A nanobody against thioredoxin from a candidate division WOR-3 bacterium

The surface covered by the binder was a largely helical patch of thioredoxin from a candidate division WOR-3 bacterium. It offered charged and aromatic side chains, bordered by loops with accessible backbone. The binder was a nanobody of 117 residues, numbered sequentially here rather than by an antibody scheme.

Target sequence: MILYLFGNQNCDICKKILEKLRYYKENFNKDIEIIYFDTETPDGMAEACFYDVWDIPQVILMKDGKIIKRWQKTAPTFEELNQLWKS

Starting nanobody: QVQLQESGGGLVQAGGSLRLSCKASGITISSYDMTWYRQAPGKERELVALILPSGRTHTVDSVKGRFTISRDNVQNTVYLEMNNLKPEDTAVYYCNAFGNTNLEDYWGQGTQVTVSS

This is the structural model for those sequences.
């Protein structure tokens, strides 16, 4: 499972979400990957367009190359991540 | 108006115990990720313990077995029970409430804990 986080340097809540996802990885599930896309970079903007990301923050859970869930203007709970990991 | 008010800090000898309280108003704590952070002089703020809406808890390895986070949903208060305190536990302790549904991030003003050797 891969978590994509779309954000930028001016988004304090994006930074908070990234901190919480890294804490989740280190303490609950080290096998999860986290990829941060900075939408103020060309590559991050291109990925945002590809995944139809309109607003930040947005978290996307990827499994086997497929979108499993989006959190748009919300954040995943650790309990949700645990449940989605099992499926 | 959301307010988080920490209390229970103070000066304690090494090996001693303290209980911190974080009384919340303007939110229902069982709907938030409730977290204790601490910041020692010259260091970055670090997460110490958290309690999830489900009631599930986690503490970082450096305080595991010594610190316990809990909550009382009726009193709308989060606690940090600190036992076997060490000088390296000296810091300002902050209560944090994070709302995953609406991306709220609320902080208390902090309470000082000083552990003398």
């Amino acid at each position: 499972m891969i978590l994509y986080l779309f954000g930028n340097q001016n988004c304090d809540i994006c930074k908070k979400i990234l901190e919480k996802l890294r804490y989740y990885k280190e303490n609950f599930n080290k096998d999860i990957e986290i990829i941060y896309f900075d939408t103020e970079t060309p590559d991050g903007m291109a990925e945002a367009c590809f995944y139809d990301v309109w607003d930040i923050p947005q978290v996307i859970l990827m499994k086997d190359g497929k979108i499993i869930k989006r959190w748009q203007k919300t954040a995943p709970t650790f309990e949700e991540l645990n449940q989605l990991w099992k499926s | 108006q959301v307010q988080l008010q920490e209390s229970g800090g103070g000066l304690v000898q090494a090996g001693g115990s303290l209980r911190l309280s974080c009384k919340a108003s303007g939110i229902t704590i069982s709907s938030y990720d409730m977290t204790w952070y601490r910041q020692a002089p010259g260091k970055e703020r670090e997460l110490v313990a958290l309690i999830l809406p489900s009631g599930r808890t986690h503490t970082v390895d450096s305080v595991k077995g010594r610190f316990t986070i809990s909550r009382d949903n009726v009193q709308n208060t989060v606690y940090l029970e600190m036992n076997n305190l060490k000088p390296e536990d000296t810091a300002v302790y902050y209560c944090n409430a994070f709302g995953n549904t609406n991306l709220e991030d609320y902080w208390g003003q902090g309470t000082q804990v000083t552990v003398s050797s």

At the start, the nanobody's CDR1 met target K20, while CDR2 lay against target Y23, N27, F28, F78 and E79. CDR3 stretched from target I13 and K16 to the loop spanning K73 to T77, and framework residues reached target K16, E19 and Y23.

All structures were computed, and every verdict reflects a prediction about the interface rather than a measured affinity. Each step introduced substitutions into the template, meaning the best design so far, and these were carried forward only where stated.

Step 1. Introduced into the starting template, F98L in CDR3 produced a large loss in predicted binding. The phenylalanine had rested against target K16, K20 and A75, whereas the leucine variant could not be placed reliably. Lysines have long hydrocarbon stems, and a flat ring may have covered them better than a smaller, branched side chain.

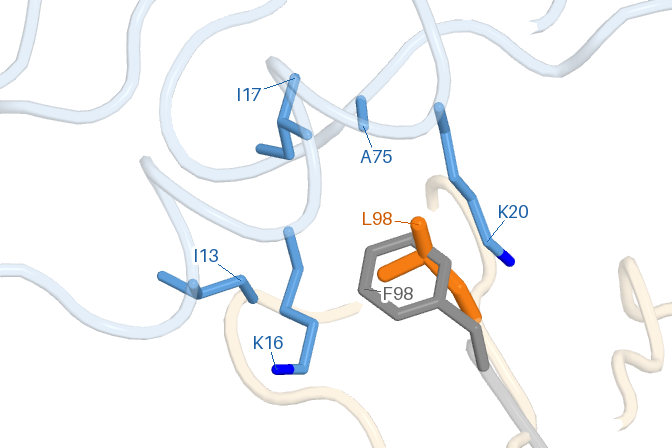
F98L beside target I13, K16, I17, K20 and A75, with the old side chain gray, the new one orange and target residues blue. Throughout, dashed lines are the polar contacts of just the one model drawn; some don't hold up in repeat predictions, and the text doesn't count them.

Step 2. R56L in CDR2 and F98H in CDR3, when placed together in the template, shifted predicted binding very unfavorably. Binder R56 had lain against target F28, but the variant yielded no dependable structure for comparison. The smaller, more polar ring at 98 was a plausible cause, although the pairing left this unresolved.

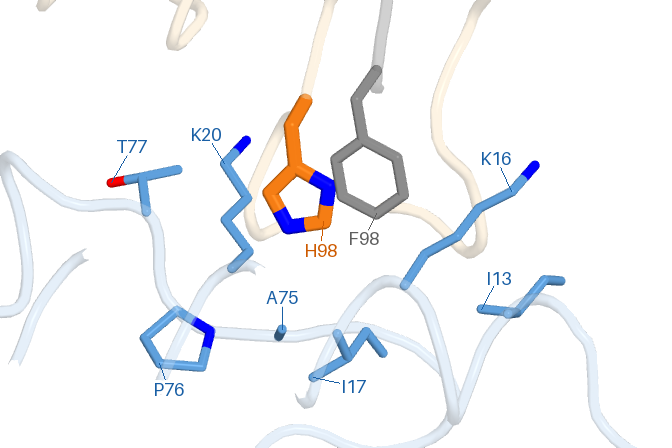
F98H near target I13, K16, I17, K20 and the A75 to T77 stretch.

Step 3. When H58S was applied to CDR2, predicted binding went up, and the variant became the template. Serine gave up the histidine's contact with target N27 but still touched Y23 and F28, keeping a hydrogen bond to Y23 and adding another involving backbone. Binder L50 now reached target F78, binder L52 reached target F28, and binder N100 bonded to the backbone of target P76. The smaller residue may have let the surfaces settle closer together.

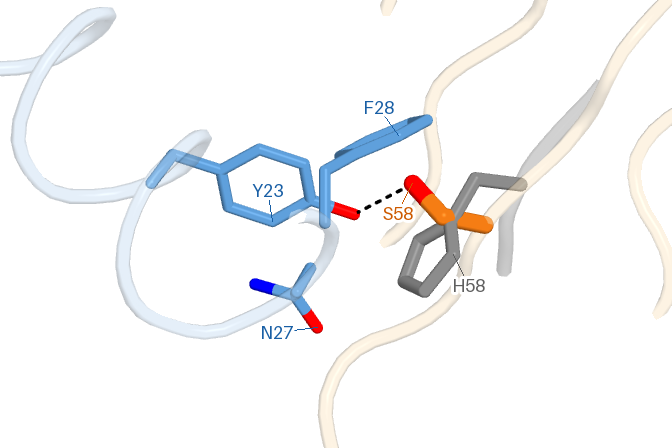
H58S with target Y23, N27 and F28.

Step 4. As a result of L50T and S54Y in CDR2, much predicted affinity was lost. Threonine retained the leucine's contact with target Y23 but not with F78. Tyrosine still touched target E79 but lacked the serine's hydrogen bond, and the bond from binder N100 to target P76 also disappeared. A new contact between binder D105 and target I13 apparently did not compensate. Either substitution could have been responsible.

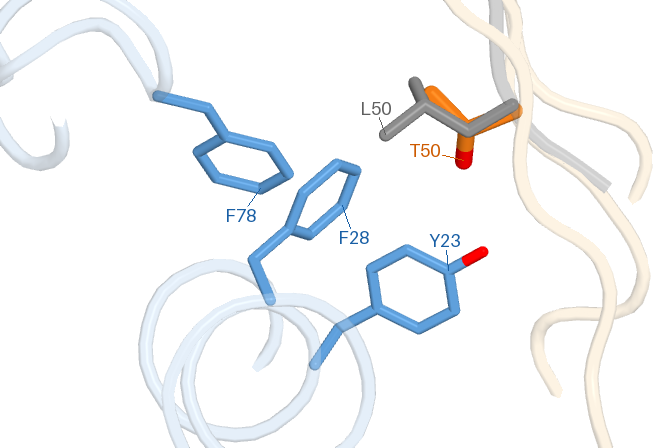
L50T with target Y23, F28 and F78.

Step 5. Introduced into the template, N100A in CDR3 produced a steep fall in predicted binding. The asparagine had lain against target A75 and T77, with backbone-mediated hydrogen bonds to T74, A75 and P76. With alanine, the binder's position became uncertain. Alanine can still bond through its main chain, so the asparagine side chain probably helped to hold the two loops in register.

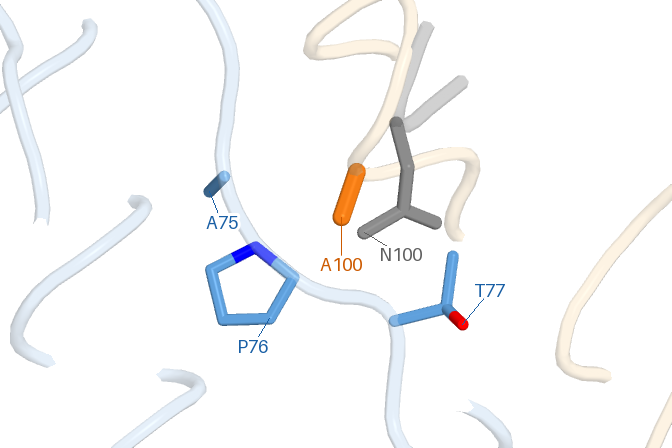
N100A beside target A75, P76 and T77.

Step 6. D33P, when placed in CDR1 of the template, shifted predicted binding sharply downward. The aspartate had formed a salt bridge with target K20, and no credible complex emerged without it. Proline both removed the charge and constrained the backbone, and either effect might have mattered.

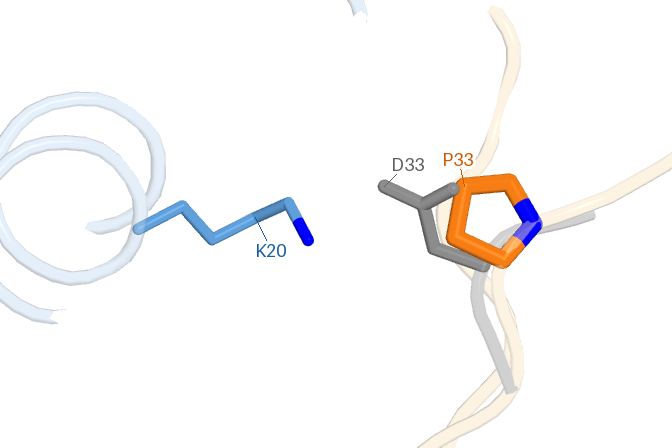
D33P and target K20, with the variant laid onto the earlier design's pose.

Step 7. When D33L was applied, predicted binding went far down, again without a reliable arrangement of the two proteins. Leucine lacks proline's backbone constraint but likewise cannot pair with target K20. The loss of the salt bridge was therefore the simplest explanation for both results.

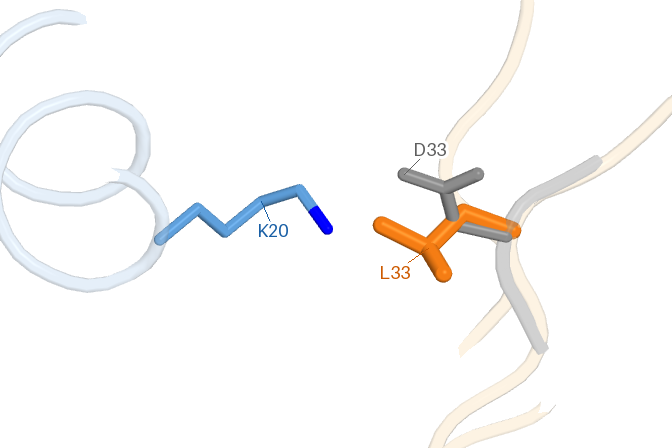
D33L and target K20, with the variant superimposed on the earlier design's pose.

Step 8. As a result of L52V in CDR2, predicted affinity was lost. Leucine had spanned target F28, F78 and E79, whereas valine only grazed F78. Binder D105 also stopped packing against target K16. Valine is hydrophobic too, but one carbon shorter, so reach appeared to matter here.

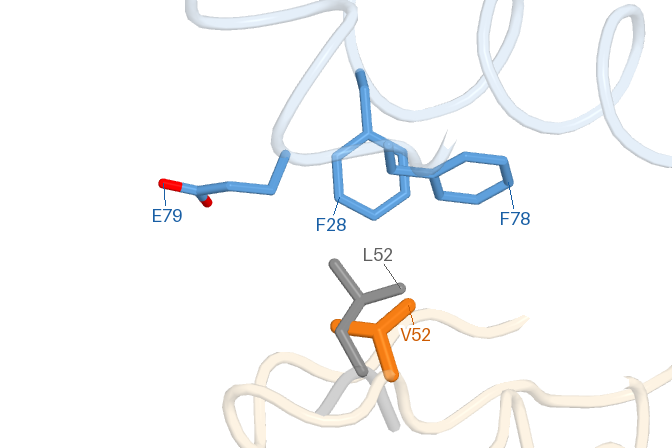
L52V among target F28, F78 and E79.

Step 9. Introduced into the template, N100W produced a loss in predicted binding. Tryptophan spread over target K20 and A75 through F78 and kept the backbone bond to T74, but lost the asparagine's hydrogen bonds to A75 and P76. Binder F98 and L103 withdrew from target A75, and L103 from target K73, although it gained target I17. Broader coverage, even with small gains at binder D33 and S54, seemed a poor exchange for a close fit to the loop.

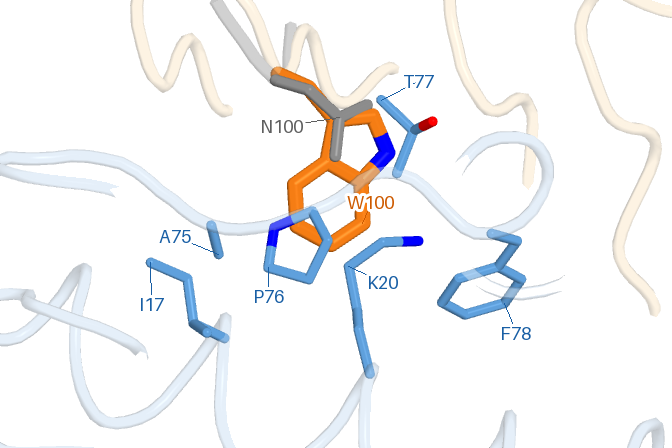
N100W with target I17, K20 and A75 through F78.

Step 10. F98M, when placed in the template, moved predicted binding strongly in the unfavorable direction. The phenylalanine had by then been touching target I13 as well as K16, K20 and A75, while the methionine variant had no trustworthy binding geometry. Since leucine had also fared badly, the site probably called for a rigid aromatic face beyond simple hydrophobicity.

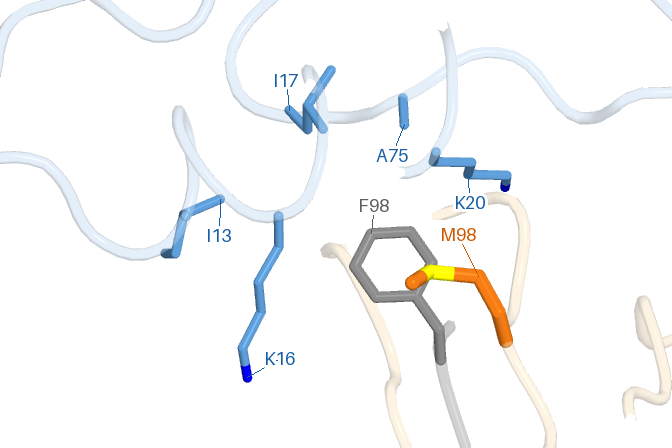
F98M near target I13, K16, I17, K20 and A75.

Step 11. When D33H in CDR1 and L50S in CDR2 were applied together, predicted binding dropped greatly, and the complex could not be modelled with confidence. Histidine removed the negative partner of target K20, and serine removed the hydrocarbon that had met target Y23 and F78. Their separate shares remained unknown.

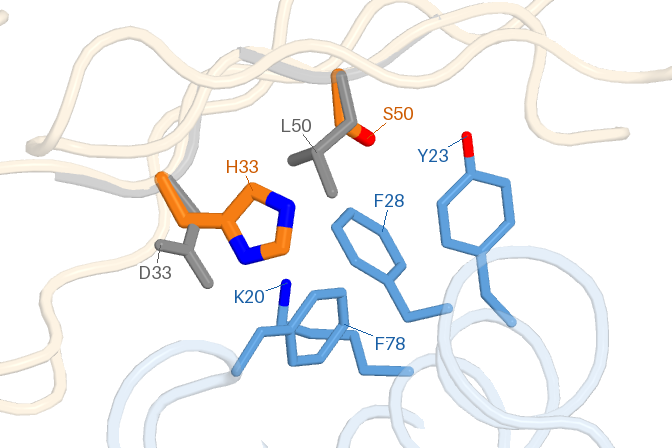
L50S and D33H with target K20, Y23, F28 and F78, the variant laid onto the earlier design's pose.

Step 12. As a result of R56L in CDR2 and G99S in CDR3, predicted affinity was gained, and both entered the template. Leucine lay against target F28 as arginine had, neither residue at 99 made a lasting target contact, and binder L52 lost its contact with F28. These contacts did not explain the gain. Leucine might have suited the aromatic ring, or serine might have stiffened CDR3, but neither was tested alone. The result did make F98H the likelier cause of the loss in step 2.

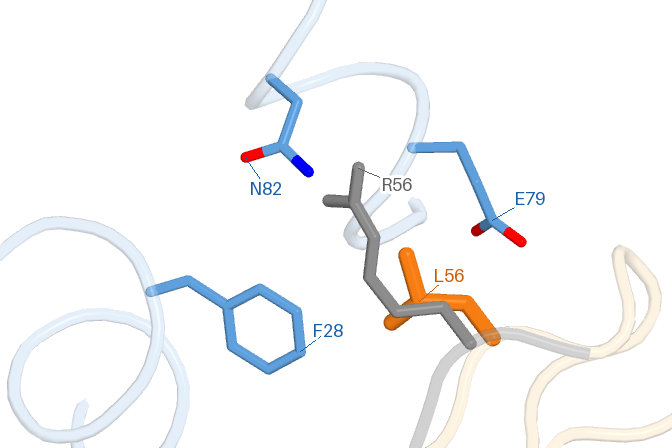
R56L near target F28, E79 and N82.

Step 13. Introduced into the new template, F98V and T101Q in CDR3 produced a large drop in predicted binding and left no convincing complex. Binder F98 had covered target I13, K16 and K20, whereas binder T101 had only brushed target K73 and T74. Earlier results pointed to the missing ring, though the glutamine could have contributed.

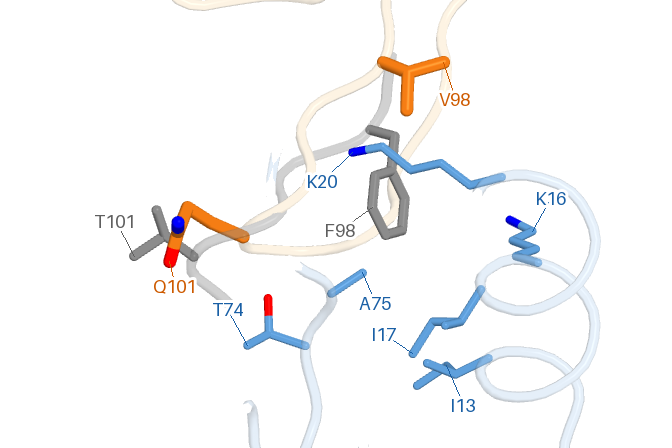
F98V and T101Q with target I13, K16, I17, K20, T74 and A75.

Step 14. L50R and L56Y, when placed in CDR2 of the template, shifted predicted binding far downward. Arginine traded packing against target Y23 and F78 for a salt bridge with E19. Tyrosine kept target F28 and added packing and a hydrogen bond to Y23, while binder N100 bonded to target K20. However, binder L47 left target Y23, and binder L52 and S54 lost their packing and hydrogen bond, respectively, with target E79. The new polar contacts seemed to come at the cost of the overall fit.

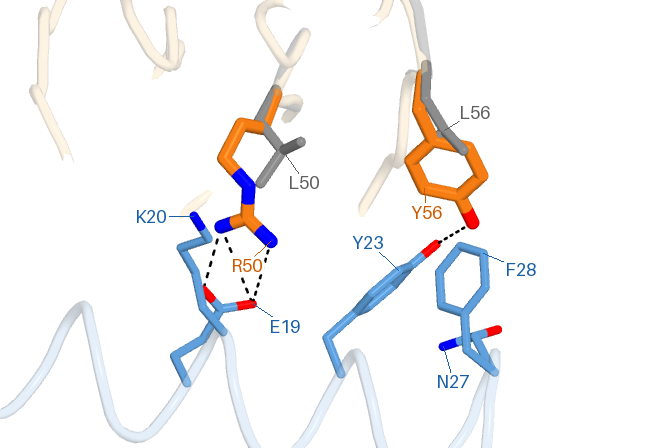
L50R and L56Y with target E19, K20, Y23, N27 and F28, the old binder laid onto the new pose.

Step 15. When L50G was applied, predicted binding went down heavily. Glycine lost target F78 and scarcely met Y23, and binder D61 came near the similarly charged target E26. As the only isolated substitution at 50, it suggested that the leucine's hydrophobic bulk mattered, consistent with the paired threonine, serine and arginine variants.

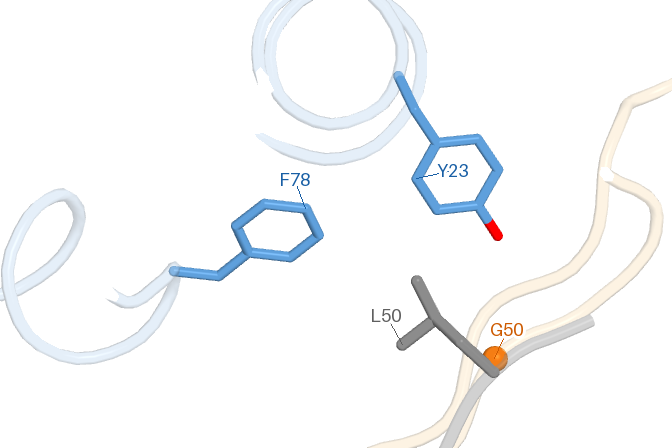
L50G with target Y23 and F78.

Step 16. As a result of T101S in CDR3, predicted affinity was neither appreciably gained nor lost, and the template kept its threonine. Both residues merely skimmed target K73 and T74, so the methyl group probably contributed little.

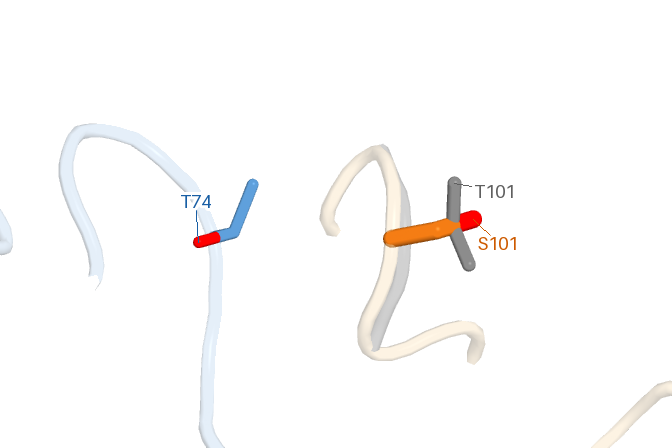
T101S beside target T74.

Step 17. Introduced into the current template, N100W produced a large loss in predicted binding. Tryptophan again covered target K20 and A75 through F78, with a backbone bond to T74, but broke the asparagine's main-chain pairing with A75. Binder L103 again left target K73 and A75. The recurrence suggested that the bulky ring pushed CDR3 out of register.

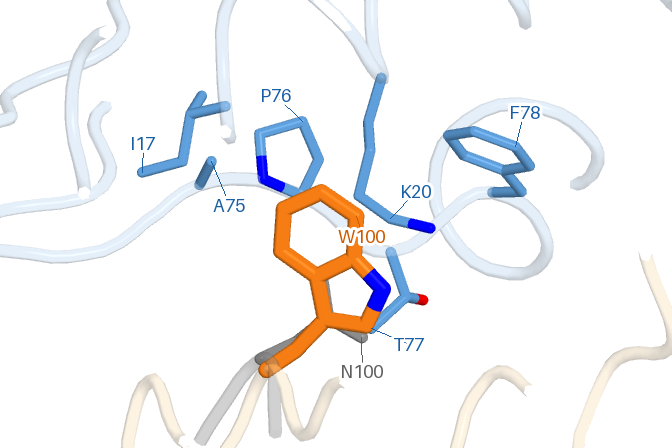
N100W in the later template, with target I17, K20 and A75 through F78.

Step 18. D33S in CDR1 and L52R in CDR2, when placed in the template, shifted predicted binding severely downward, with no reliable complex. Serine could not reproduce the salt bridge to target K20. Arginine might in principle have paired with target E79, but it replaced a leucine that had packed against both that residue and F78. The two effects could not be separated.

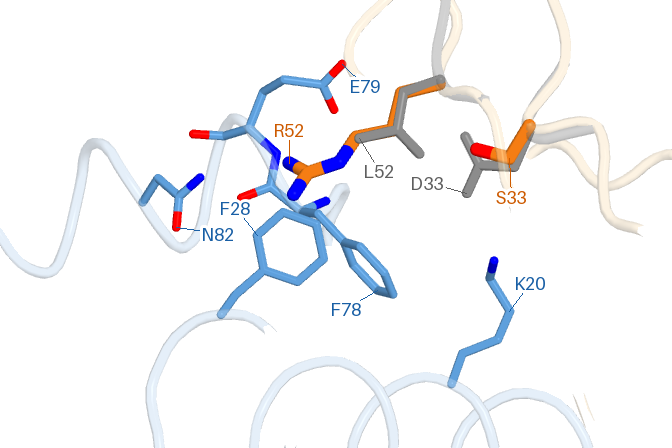
L52R and D33S with target K20, F28, F78, E79 and N82, the variant laid onto the earlier design's pose.

The best design was the template from step 12, carrying R56L, H58S and G99S. Its interface was modelled with confidence, and its predicted binding was far better than that of the starting nanobody.

Final nanobody: QVQLQESGGGLVQAGGSLRLSCKASGITISSYDMTWYRQAPGKERELVALILPSGLTSTVDSVKGRFTISRDNVQNTVYLEMNNLKPEDTAVYYCNAFSNTNLEDYWGQGTQVTVSS

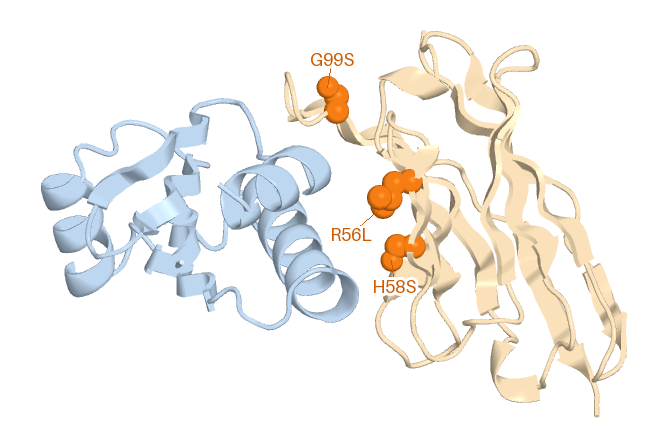
The whole final complex, with the target pale blue, the binder pale orange and side chains that differ from the start as orange spheres.

Around the target's lysines, the predictions favored an aspartate at binder position 33 to pair with K20 and a phenylalanine at 98 to cover I13, K16 and K20. Against target Y23, F28 and F78, they favored leucines at binder positions 50 and 52 and a small hydrogen-bonding serine at 58. Leucine at 56 and serine at 99 were favored as a pair. Along the target loop, asparagine at binder position 100 was preferred, with its main chain bonded to target A75, while 101 accepted threonine or serine. Binder Y37, N96 and D105 at target K16, and binder L103 along the loop, also supported the modelled interface but were never varied.

The predictions argued against removing the charge at 33, replacing the phenylalanine at 98, shortening the leucines at 50 and 52, or putting either alanine or tryptophan at 100. Additional contacts were not favored when they displaced the existing packing and backbone pairing.